# Designing an antibody Fv against flagellar protein FlbD

The target is flagellar protein FlbD from Bacillales: MIKVTRLNGKCFHINALYIDTVESLPDTTITFTNNKKIVVLEKEEEMVEAIIQFYRTVNILGFRNDVEEGT

The starting Fv, with VH and VL each numbered sequentially: VH: QITLKESGPTLVKPTQTLTLTCSFSGFSSPKEIGDIGWIRQPPGKALEWLALIDYKDDTYHTTSLKTRLTISKDTSKNQVVLTMTNMDPVDTATYYCARLRYGYTPDDLVADIWGQGTTVTVSS VL: ELVLTQPPSVSAAPGQKVTISCSGSSSDLASSYVSWYQQLPGTAPKLLIYDNDERMSGIPDRFSGSKSGTSATLGITGLQTGDEADYYCGTNDKSLKIGVFGGGTELTVL

All structures and binding effects here are computed predictions that only experiments could confirm.

## CDR-H3 and the VL contacts

Problem: Does VH G103D/VL Y50W hurt or help binding?

Solution: It hurts predicted binding, so the starting design remains the parent. There, VL Y50 rests against target L7 and N8 and hydrogen-bonds to the side chain and backbone of N8, while VH G103 grazes target L7 and V39. The variant cannot be placed reliably. Losing the tyrosine hydroxyl could be responsible, as could putting a charge beside hydrophobic residues.

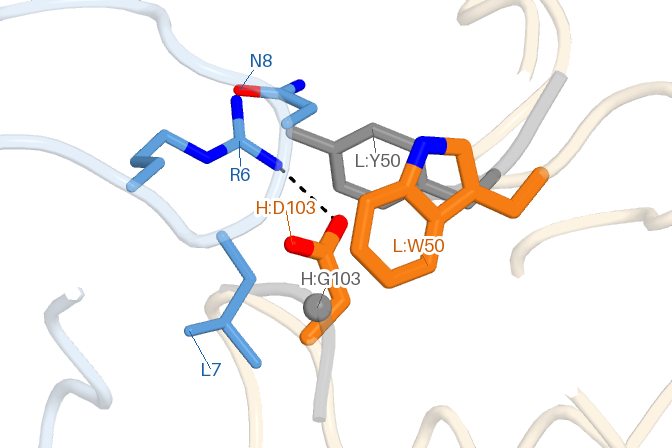
VL Y50W/VH G103D near target R6, L7 and N8, with old side chains gray, new ones orange and target residues blue. The close-ups each come from a single predicted structure, whose polar contacts are dashed; the text counts only contacts that most of the models share.

Problem: Tighter or looser binding after VH R101N/VL E54Q?

Solution: Looser, by prediction, and the parent stays. VH R101 lies against target L7 and forms a salt bridge with target D27. VL E54 pairs with target R6 and K10 and hydrogen-bonds to target N8. The variant's binding geometry is uncertain, but neutral amides cannot form salt bridges, a plausible cost at either position.

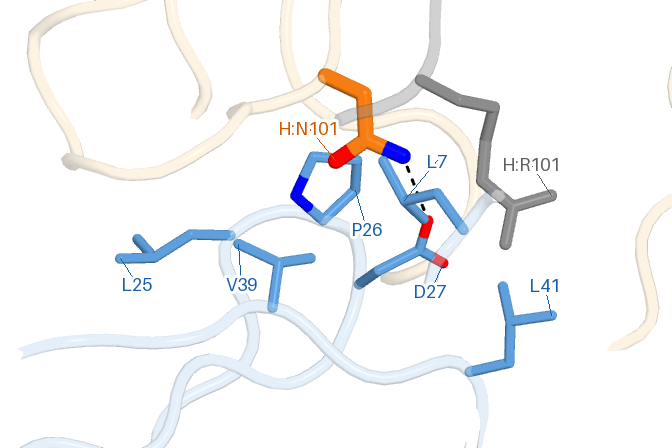
VH R101N with target L7, D27 and their neighbors.

Problem: Any binding benefit from VH Y55F/Y104E?

Solution: No predicted benefit and no harm, so neither substitution is kept. VH F55 covers target L25 and P26 as tyrosine does, suggesting the hydroxyl is dispensable. VH E104 trades packing against target R6, F12 and I38 for a salt bridge with R6, while keeping the backbone hydrogen bond to target V39. VL R55 also ends up near the like charge of target K10. Gains and losses may cancel.

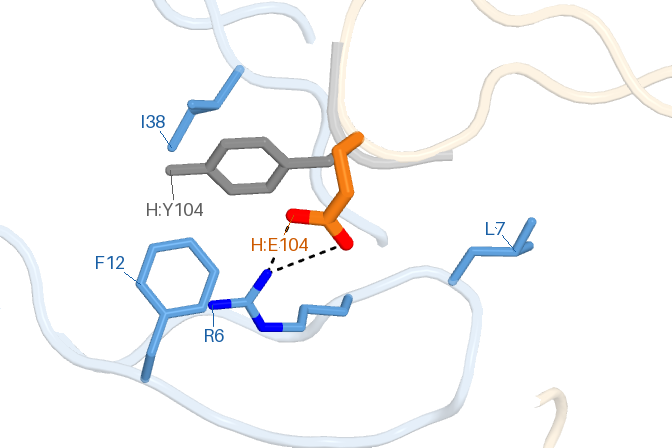
VH Y104E beside target R6, L7, F12 and I38.

Problem: Say whether VH R101Y hurts or helps binding.

Solution: It hurts in the prediction and is dropped. With no dependable model of this complex, the explanation comes from the parent. Tyrosine might replace arginine's packing against target L7, but it offers no positive charge to target D27. Its rigid ring may also fit poorly.

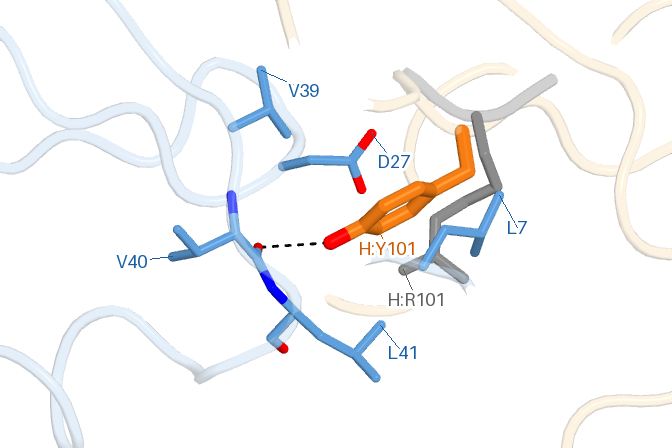
VH R101Y among target L7, D27, V39, V40 and L41.

Problem: Is binding tighter or looser with VH D35K/VH D112G/VL Y50Q?

Solution: Looser, as computed, so the parent holds. VH D35 and D112 only brush target P26 and L7, respectively, whereas VL Y50 supplies both packing and hydrogen bonds at target L7 and N8. No clear binding mode emerges for the variant. The missing ring is a suspect, though the VH charge changes could also disturb the loops.

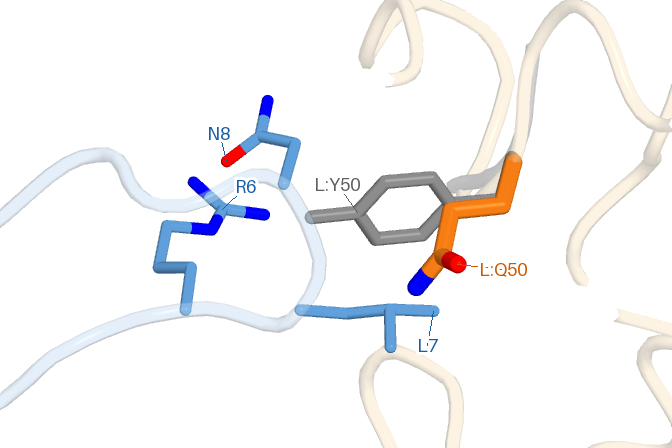
VL Y50Q, overlaid on the parent's pose, near target R6, L7 and N8.

Problem: Does binding gain anything from VH Y102F/G103Q/D112T?

Solution: No, the set is a predicted liability and is discarded. In the parent, VH Y102 leans on target V39, VH G103 skims target L7 and V39, and VH D112 just reaches L7. The new contacts are unresolved. Phenylalanine preserves the ring, so crowding where glutamine replaces glycine is one possibility, but no substitution is isolated.

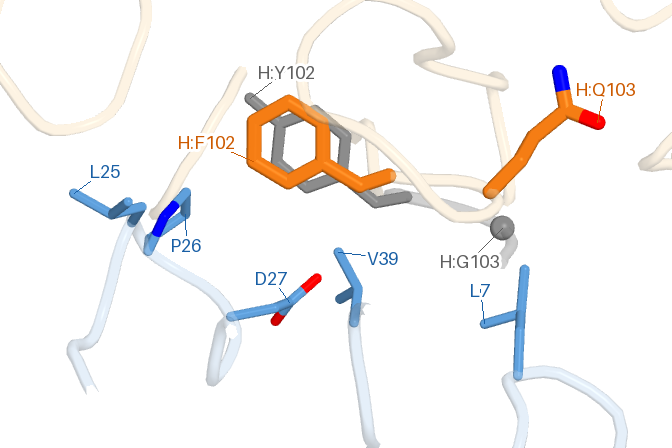
VH Y102F/G103Q, overlaid on the parent's pose, with target L7, D27 and V39.

Problem: Does VH D108S/VL R55N help binding or hurt it?

Solution: It helps predicted binding, and this variant becomes the parent. Neither aspartate nor serine at VH 108 makes lasting contact with the target. VL N55 hydrogen-bonds to target N8 through its own backbone, just as arginine does. These unchanged contacts do not explain the gain.

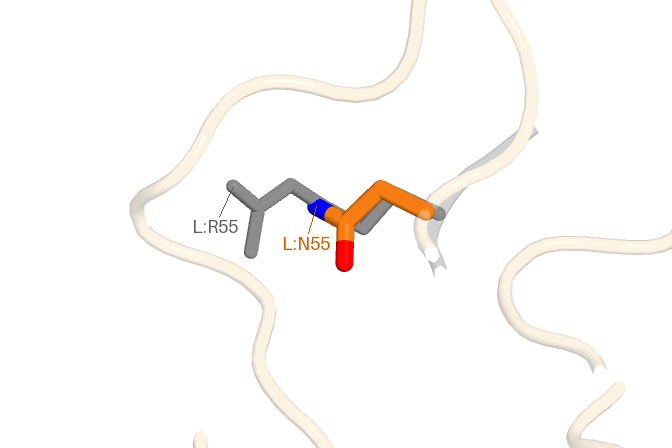
VL R55N, with no target residue close enough to be drawn.

Problem: Tighter or looser after VH G103Q/Y104N?

Solution: Far looser, by prediction, and both are rejected. The parent's VH G103 sits lightly against target V39, while VH Y104 contacts target R6, F12 and I38 and pairs with the V39 backbone. The variant has no trustworthy placement. Since the earlier variant with VH Y104E tolerates losing the ring, suspicion falls on replacing the glycine, although asparagine also lacks glutamate's compensating charge.

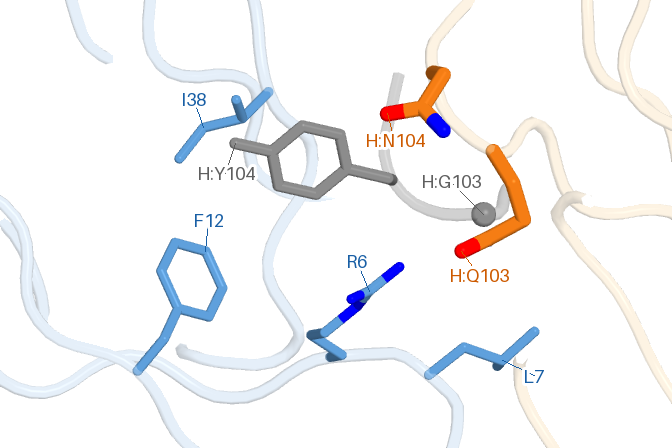
VH G103Q/Y104N, overlaid on the parent's pose, near target R6, L7, F12 and I38.

## The VH loops around target S24 to D27

Problem: Any binding benefit from VH K31R/Y102K/L109R?

Solution: Yes, a predicted benefit, and all three enter the parent. VH Y102 rests on target D27 and V39; lysine keeps the V39 contact, hydrogen-bonds to the target L25 backbone and uses its own backbone to bond with D27. VH R31 newly grazes target S24 and P26, while VH 109 still has no steady contact. Elsewhere, VH E32 gains a salt bridge to target K43, and VL D51 loses its bridge to target R6. The new polar contacts may outweigh that loss.

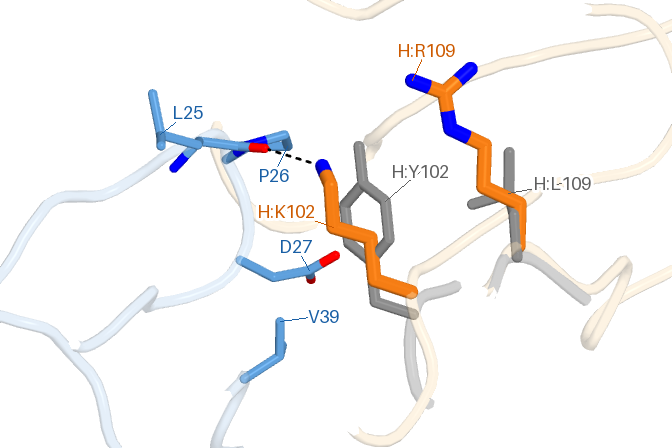
VH Y102K/L109R with target L25, P26, D27 and V39.

Problem: Say whether VH R31I/VH Y55V/VL S57L hurts or helps binding.

Solution: It is predicted to hurt badly, leaving the parent in place. VH R31 has only glancing contact with target S24 and P26, as does VL S57 with target N8, but VH Y55 sits against target L25 and P26. The variant's arrangement is uncertain. Valine may be too short to replace that ring, though the other substitutions could contribute.

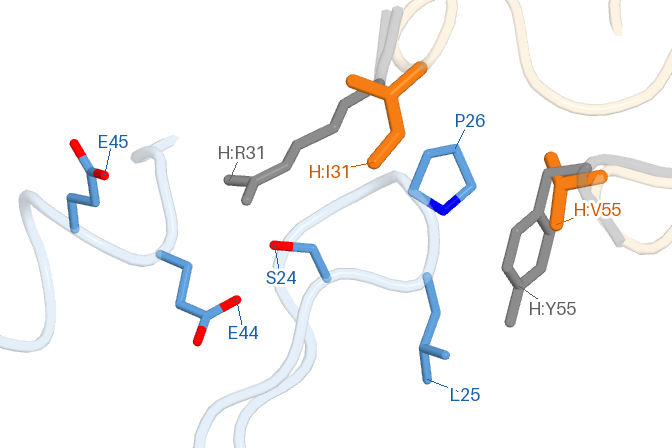
VH R31I/Y55V near target S24, L25, P26, E44 and E45.

Problem: Does VH R31L/R101M make binding tighter or looser?

Solution: Much looser, as modelled, so neither is kept. No reliable complex shows what becomes of VH R31's light contact with target S24 and P26. Methionine at VH 101 is long and flexible enough that it might still meet target L7, but it cannot form the salt bridge to target D27. Lost charge is again a likely factor.

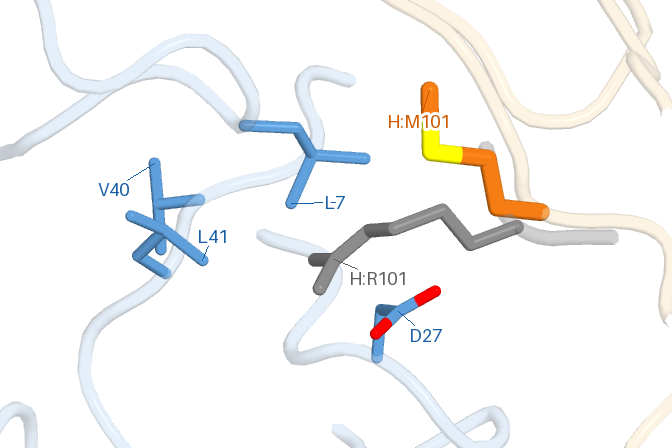
VH R101M with target L7, D27, V40 and L41.

Problem: Is there a binding benefit from VH K102D/VH V110A/VL S57R?

Solution: None. It is a large predicted liability, and the parent stands. VH K102 engages target L25, D27 and V39, whereas VH V110 and VL S57 only skim target L7 and N8, respectively. The variant's contacts cannot be read with confidence, but aspartate lacks lysine's hydrogen-bond donor and could repel target D27.

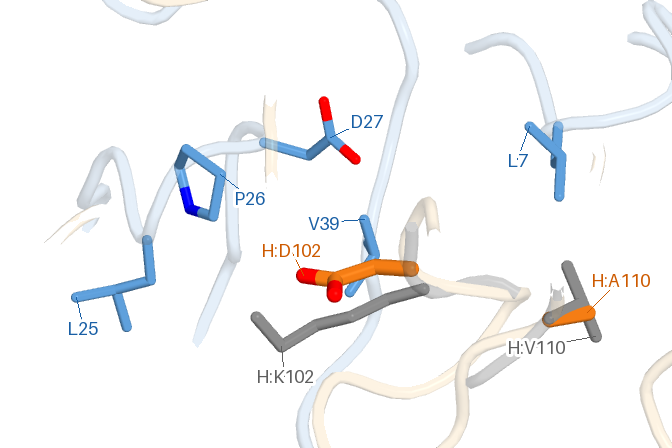
VH K102D/V110A among target L7, L25, P26, D27 and V39.

Problem: Does VH R31K/K102Y hurt or help binding?

Solution: It hurts predicted binding, so the parent keeps VH R31 and K102. VH K31 still brushes target P26 but no longer S24. VH Y102 lies against target P26 and V39 without the hydrogen bonds to target L25 and D27. Because this reversal leaves VH R109 in place, it shows that at least one of the other two positions matters, plausibly VH 102 through those bonds.

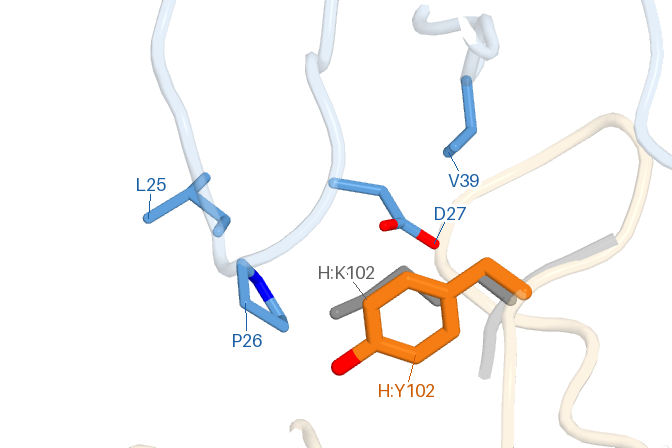
VH K102Y beside target L25, P26, D27 and V39.

## Target K43 and the L25 to D27 loop

Problem: Tighter or looser binding after VH E32D/D35N?

Solution: Tighter, by prediction, making this the new parent. VH D32 holds the salt bridge to target K43 with a shorter side chain, and VH N35 just reaches target P26, where aspartate has no steady contact. Meanwhile, VH Y104 loses its packing against target R6, and VL E54 its bridge to target K10. The contacts give no clear reason for the improvement.

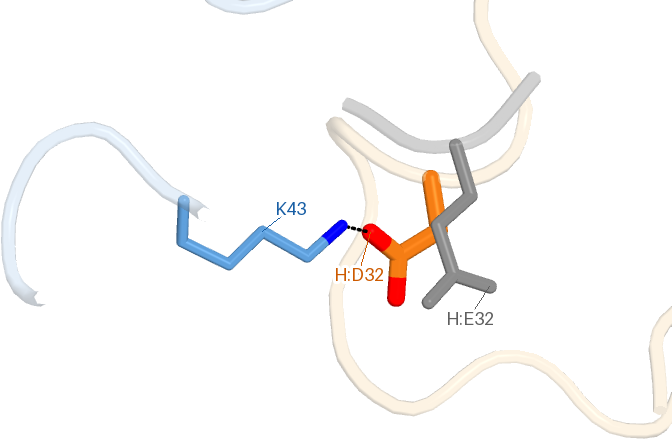
VH E32D next to target K43.

Problem: Any gain in binding from VH Y55R?

Solution: None. It is a major predicted liability and is dropped. Arginine keeps contact with target P26 but loses L25, and VH Y104 regaining target R6 does not make up for it. Together with the phenylalanine and valine variants, this suggests that the nonpolar patch prefers an aromatic ring from CDR-H2.

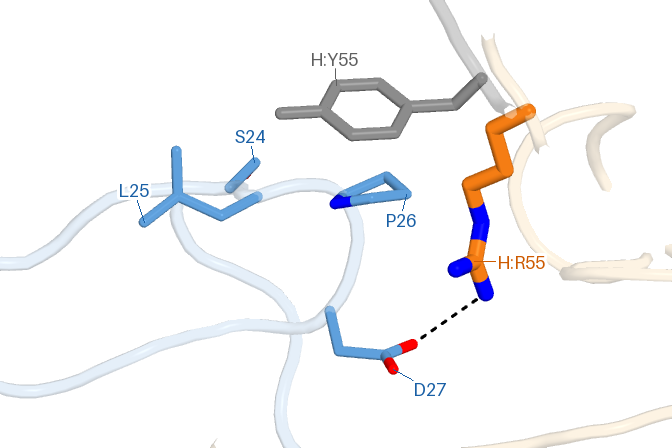
VH Y55R with target S24, L25, P26 and D27.

Problem: Say whether VH S29D hurts or helps binding.

Solution: It helps in the prediction and joins the parent. Serine makes no lasting target contact, while aspartate settles against target K43, and VH R31 now rests on target P26. Extra negative charge near the lysine probably suits this site, although the modelled contact is packing rather than a salt bridge.

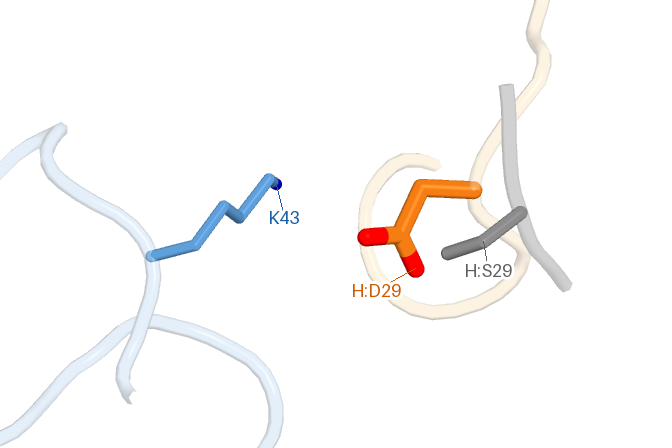
VH S29D next to target K43.

Problem: Is binding tighter or looser after VH D29E/R101L?

Solution: Far looser, as computed, and the parent is retained. The variant yields no convincing placement. Glutamate preserves the charge near target K43, though its length might disturb the packing. Leucine could suit target L7 but forfeits the salt bridge to target D27, the likelier problem given that every variant replacing VH R101 fares worse.

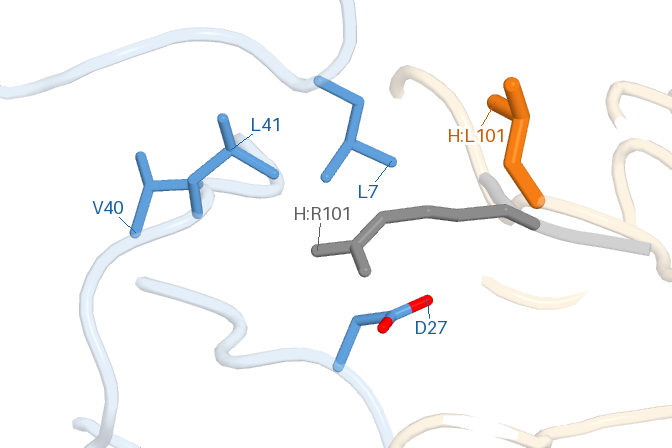
VH R101L among target L7, D27, V40 and L41.

## The whole interface

The best design carries VH S29D/K31R/E32D/D35N/Y102K/D108S/L109R and VL R55N. Its predicted binding is far better than the starting design's, with moderate confidence in the modelled interface.

Its sequence: VH: QITLKESGPTLVKPTQTLTLTCSFSGFSDPRDIGNIGWIRQPPGKALEWLALIDYKDDTYHTTSLKTRLTISKDTSKNQVVLTMTNMDPVDTATYYCARLRKGYTPDSRVADIWGQGTTVTVSS VL: ELVLTQPPSVSAAPGQKVTISCSGSSSDLASSYVSWYQQLPGTAPKLLIYDNDENMSGIPDRFSGSKSGTSATLGITGLQTGDEADYYCGTNDKSLKIGVFGGGTELTVL

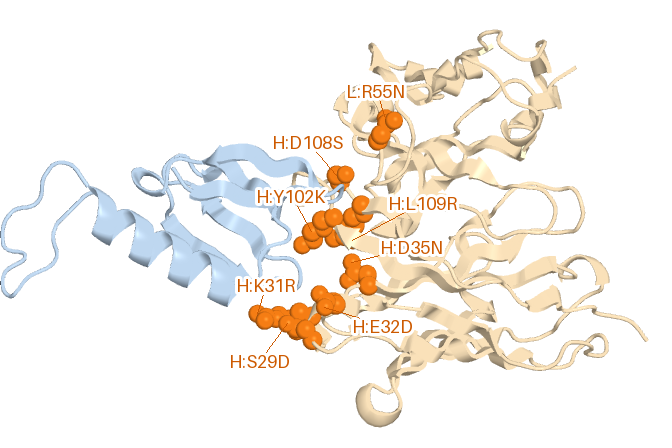
The final complex, with the target pale blue, the binder pale orange and side chains that differ from the start as orange spheres.

The predictions favor a CDR-H3 that meets target D27 with positive charge and hydrogen bonds: arginine at VH 101 for the salt bridge, and lysine at VH 102, which also reaches the target L25 backbone. VH Y104 pairs with the backbone of target V39 and covers target F12 and I38, though glutamate appears tolerable there. VH P106 adds packing against target K37 and V39.

Around that core, they favor an aromatic ring at VH 55 over target L25 and P26, and aspartates at VH 29 and 32 beside target K43. In the final model, VH R31 hydrogen-bonds to target S24 and forms a salt bridge with target E45. VL Y50 and M56 cover target L7, acidic VL E54 pairs with target R6, and target N8 hydrogen-bonds with VL Y50, VL E54 and the VL N55 backbone.

The clearest things to avoid are replacing VH R101 and putting arginine at VH 55. The predictions also lean against enlarging VH G103, replacing VL Y50 or making VH 102 acidic, though those changes appear only alongside other substitutions.